# Nanobody variants against the Arabidopsis protein At4g08455

A phenylalanine on a helix, with methionine and alanine nearby and charged residues farther out, marks this site on the target, the BTB/POZ domain-containing protein At4g08455 of Arabidopsis thaliana. Nothing here is measured: all structures and effects on binding are model predictions.

Target sequence: MRCISCREEYLPRNAGTCKECYVEAGETEEELKREIDDLKAKVAFLRLSSSLDHGTSSTSRSFTDVVLIASEDNAGSPPIPAHKSVLVSRSPVFKAMLENEMEESLSGTIKISDVSYDALRTFVYYLYTAEACLDEQMACDLLVMSEKYQVKHLKSYCERFLVTKLSPDNSLMTYAFAHQHNAKHVLDAALSQIVENMDKLTKREEYMELVEKDPRLIVEIYEAYLSKQVNTAAGGTSTSKTS

Starting nanobody: EVQLVESGGGLVQPGGSLRLSCAASGFTFSKYAMYWVRQAPGKGLEWVSEISSSGSYTKYPDSVKGRFTISRDNAKNTLYLQMNSLRPEDTAVYYCARGSYRPFAPTKEYFDYRGQGTLVTVSS

Numbering is sequential along each chain, and residues belong to the nanobody unless marked as the target's. Initially, Y101 and P103 of CDR3 lie against target F177 and M173, while R102 forms a salt bridge with target D141. In CDR2, E50 pairs with target K213. Each trial alters the incumbent, the best design so far.

Trial 1. Y101->V + K108->N, both in CDR3, ranks lower than the starting design. Valine keeps contact with target A176 and F177 and adds target Q180, but lacks the tyrosine's reach to target M173 and L210. Asparagine gives up the lysine's salt bridge to target E209. Either loss could be responsible, and neither change is kept.

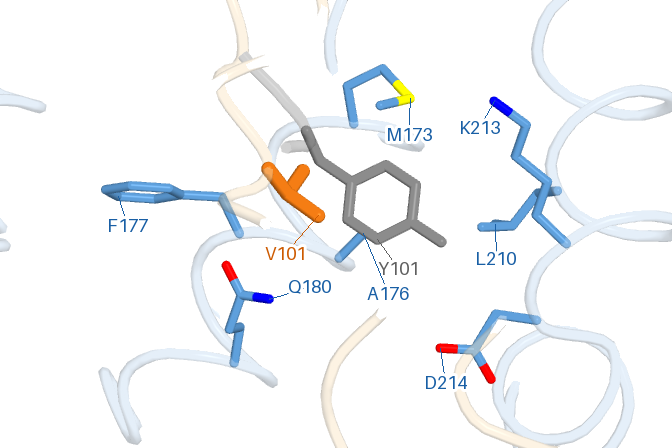
Y101->V near target M173, F177 and L210, with the old side chain gray, the new one orange and target residues blue. In every panel, a dashed line is a polar contact in that particular model; the text goes by what most predictions agree on, which may be fewer bonds.

Trial 2. G99->D in CDR3 is predicted to weaken binding and is discarded. Glycine only grazes target Q180, whereas aspartate forms a salt bridge with target K213. However, the backbone of F104 loses its hydrogen bond to target Q137, suggesting that the loop may need glycine's small size or flexibility.

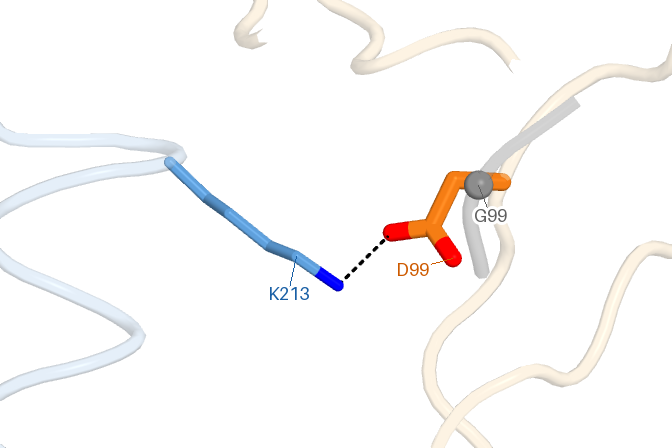
G99->D beside target K213.

Trial 3. With R98->A + E109->Q, the modelled interaction gets stronger, giving a new incumbent. Neither CDR3 position touches the target consistently, before or after. In CDR1, K31 gains hydrogen bonds to target N182 and the target H179 backbone, while Y35 and R102 lose theirs to target K213 and Q137, respectively. The benefit is presumably indirect and cannot be assigned to either change.

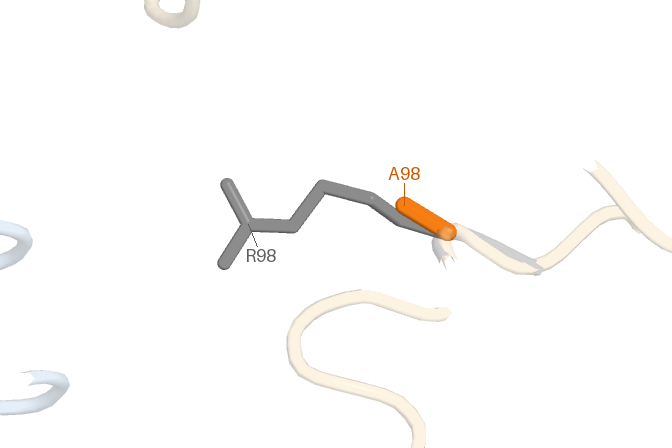
R98->A, with the old binder laid onto the new pose and no target residue close enough to draw.

Trial 4. S54->D + A105->S + Y110->W is expected to hurt, so the incumbent stands. In CDR2, aspartate replaces an unengaged serine and pairs with target R216. In CDR3, positions 105 and 110 give up faint contacts with target Q137, and the tryptophan merely brushes target K213. The pose shifts and E50 loses its salt bridge to that lysine, which may outweigh the new pairing.

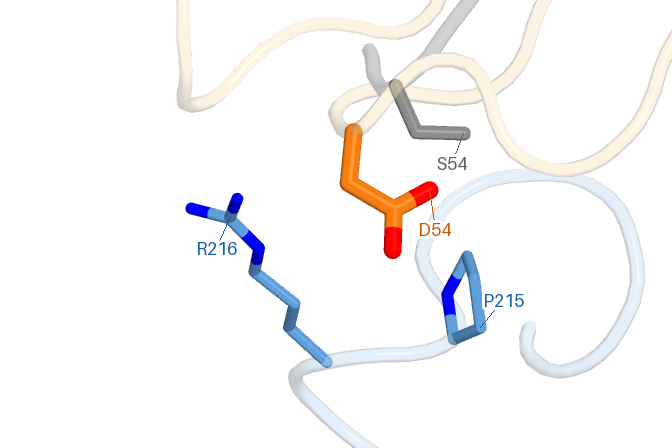
S54->D with target P215 and R216.

Trial 5. A105->S alone leaves the ranking about the same and is not adopted. The added hydroxyl turns a marginal contact with target Q137 into a hydrogen bond, perhaps worth little more than a bond to water. The serine by itself therefore seems unlikely to explain trial 4.

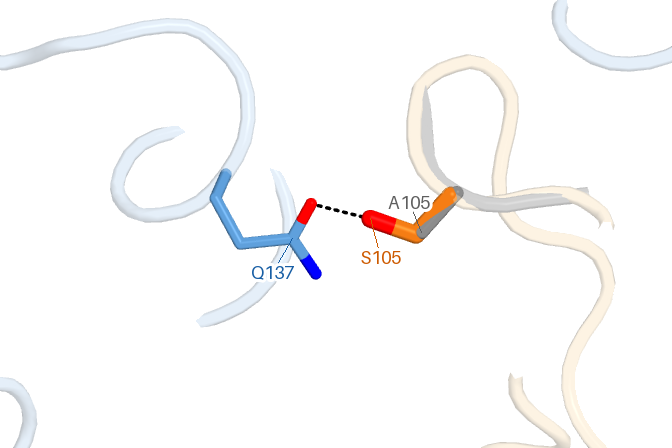
A105->S next to target Q137.

Trial 6. Y101->K makes little difference to predicted binding, and tyrosine stays. Lysine loses the ring's contacts with target M173, F177 and L210, but keeps the backbone hydrogen bond to target Q180 and replaces a hydrogen bond to target D214 with a salt bridge. Charge pairing plausibly offsets the lost packing, an option the valine of trial 1 lacks.

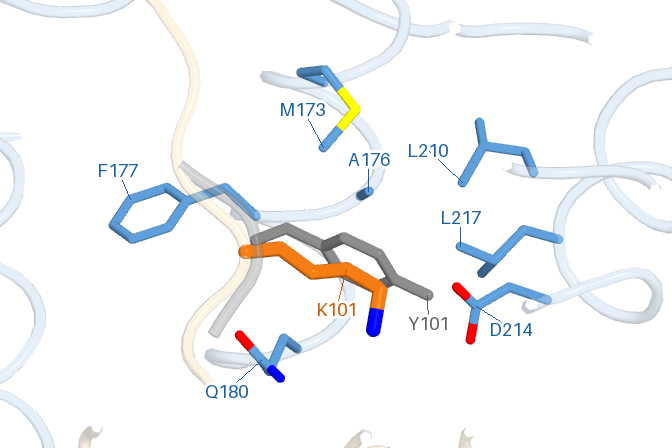
Y101->K among target A176, F177, Q180 and D214.

Trial 7. A33->N + S53->Q ranks slightly lower and is dropped. In CDR2, glutamine lies against target D214 and hydrogen-bonds to it, where serine hardly reached. In CDR1, position 33 goes from no stable contact to skimming target K213 and D214. Y101 meanwhile loses its packing against target F177, a possible cost of either change.

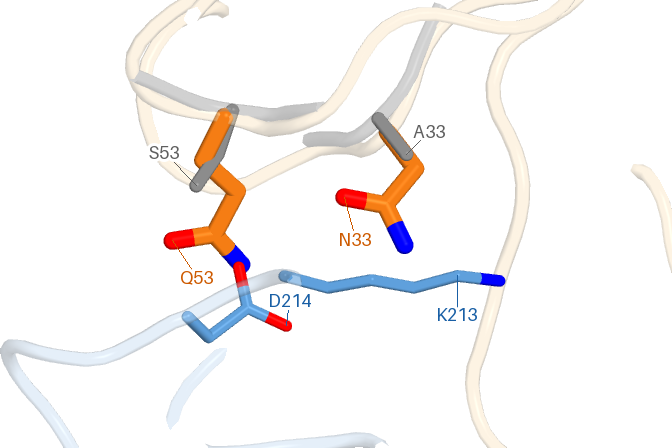
A33->N + S53->Q near target K213 and D214.

Trial 8. T28->H + S53->R + A105->S is predicted to strengthen binding slightly, and all three are carried forward. The CDR1 histidine hydrogen-bonds to target N182, where threonine had no lasting partner. The long, positive arginine forms a salt bridge with target D214, hydrogen-bonds to target H179 and rests against target L217. S105 makes no stable contact here and was neutral alone, so the other two are likelier contributors.

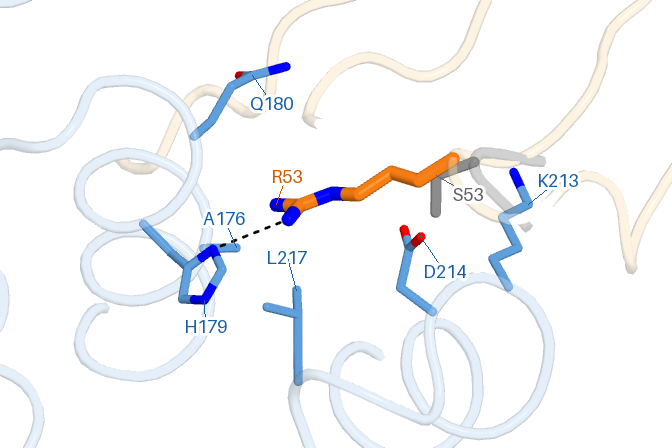
S53->R with target H179, D214 and L217.

Trial 9. R53->Q + S54->D + Y113->W ranks about level with the incumbent, which remains. Glutamine trades the salt bridge to target D214 for a hydrogen bond and loses target H179 and L217. D54 only skims target P215. In CDR3, tryptophan lies against target K148 as tyrosine did, suggesting that either ring can serve.

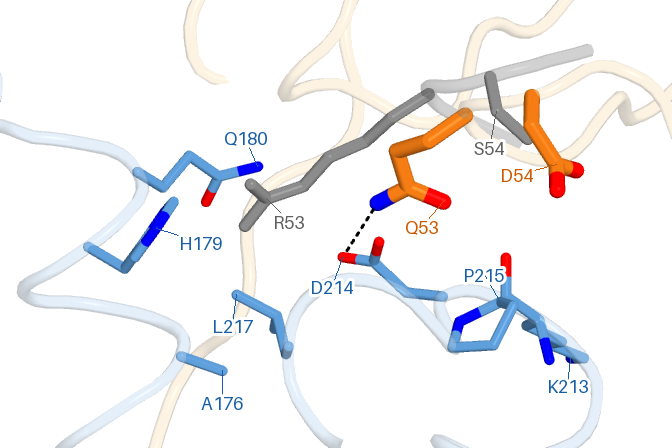
R53->Q + S54->D near target H179, D214 and P215.

Trial 10. With S52->K + R53->Q + S54->D, the modelled interaction gets weaker, and the set is rejected. Lysine hydrogen-bonds to the target E212 backbone and presses against target K213, which serine only brushed, while Y57 loses contact with target E212. The other two changes also appear in trial 9, so suspicion falls on lysine's bulk or its charge beside another lysine.

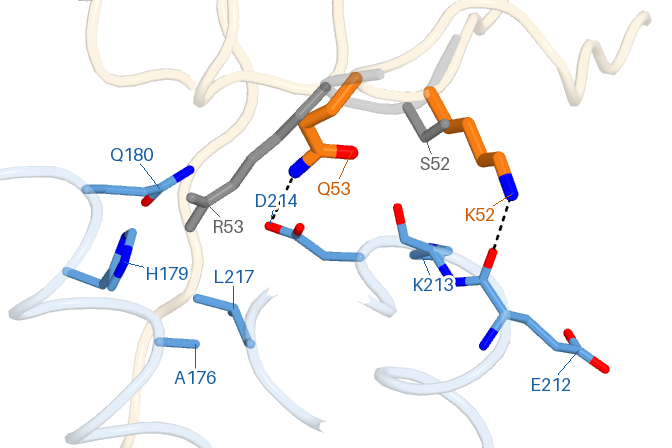
S52->K + R53->Q beside target E212, K213 and D214.

Trial 11. R53->Q + S54->D + K59->R, all in CDR2, is expected to help slightly and becomes the incumbent. Q53 and D54 behave as in trial 9, while K31 and Y101 gain packing against target H179 and D214, respectively. Position 59, previously out of contact, now puts a positive charge near target K213, normally an unfavorable arrangement. The contacts do not clearly explain the gain.

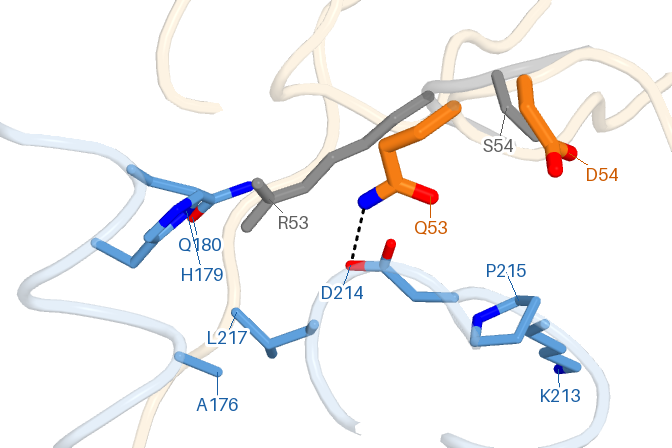
R53->Q + S54->D with target K213, D214 and P215.

Trial 12. D112->K in CDR3 ranks far lower, and aspartate is retained. It sits against target V144 and hydrogen-bonds to target H181, whereas lysine makes only glancing contact with target V144 and D114. The G99 backbone also loses its hydrogen bond to target Q180. A longer side chain of opposite charge apparently disrupts this polar network.

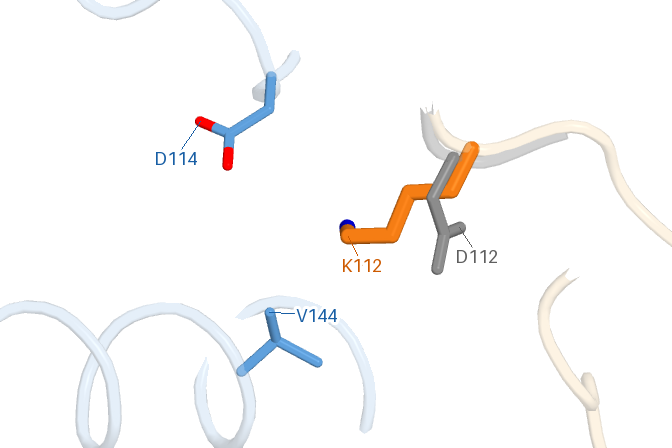
D112->K near target D114 and V144, with the old binder laid onto the new pose.

Trial 13. H28->T + R59->K + F111->W leaves the modelled interaction essentially unchanged and is not kept. The reversions remove both the hydrogen bond to target N182 and the like charge near target K213, effects that may cancel or simply be small. At CDR3 position 111, either ring scarcely reaches target D114.

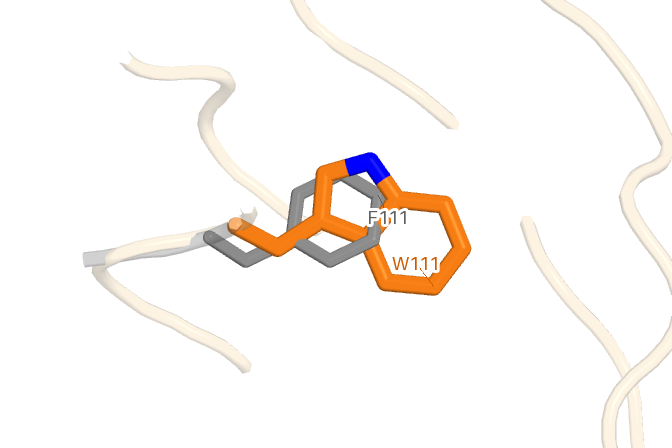
F111->W, with no target residue close enough to draw.

Trial 14. S52->Q in CDR2 is predicted to weaken binding, so serine stays. Both side chains contact target K213, but with glutamine Y57 loses its packing against that lysine, and Y110 loses a hydrogen bond to target Q137. Because glutamine is uncharged, crowding is an explanation that fits both this result and trial 10.

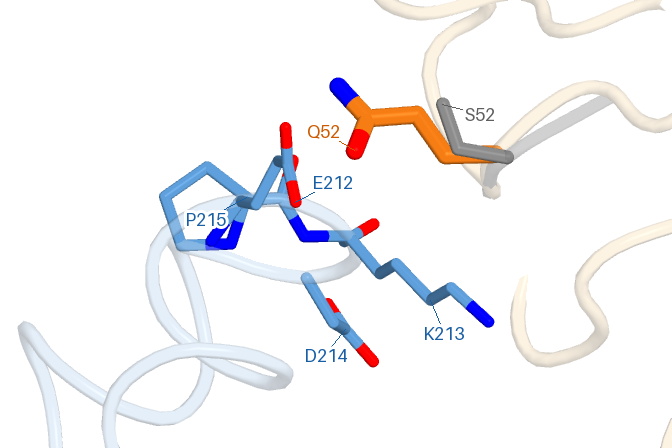
S52->Q among target E212, K213, D214 and P215.

The best design is that of trial 11, which differs from the start by T28->H + S53->Q + S54->D + K59->R + R98->A + A105->S + E109->Q. It ranks far higher than the starting nanobody, and its interface is predicted with moderate confidence.

Final sequence: EVQLVESGGGLVQPGGSLRLSCAASGFHFSKYAMYWVRQAPGKGLEWVSEISQDGSYTRYPDSVKGRFTISRDNAKNTLYLQMNSLRPEDTAVYYCAAGSYRPFSPTKQYFDYRGQGTLVTVSS

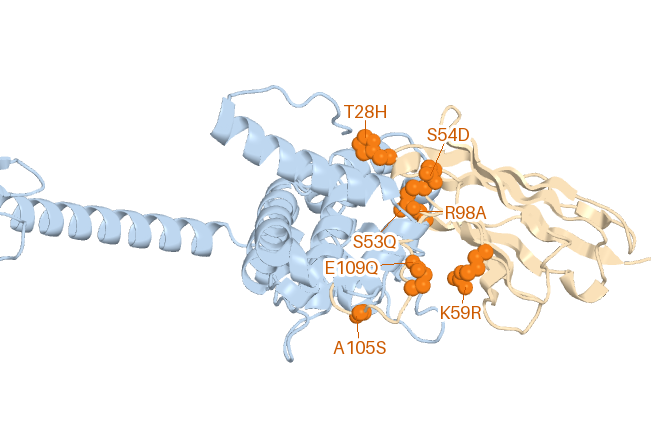
The final complex, with the target pale blue, the nanobody pale orange and side chains that differ from the start as orange spheres.

The predictions favor a CDR3 that covers the target's hydrophobic surface: Y101 and P103 over target M173 and F177, and F104 against target C140 and L162. Position 101 appears to suit a long side chain whose polar tip reaches target D214. Around this core, R102 pairs with target D141, an aromatic ring at 113 meets target K148, and the short, acidic D112 bonds to target H181. A98 and Q109 are favored as a pair despite lacking direct contacts.

In the other loops, the favored arrangement has K31 bonding to target H179 and N182, and E50, a small residue at 52 and Y57 gathered around target K213. Either glutamine or arginine at 53 can engage target D214. The predictions argue most strongly against lysine at 112, and also against bulk at 52 and aspartate in place of G99. In these models, a new salt bridge is no assurance of improvement when existing contacts are lost with it.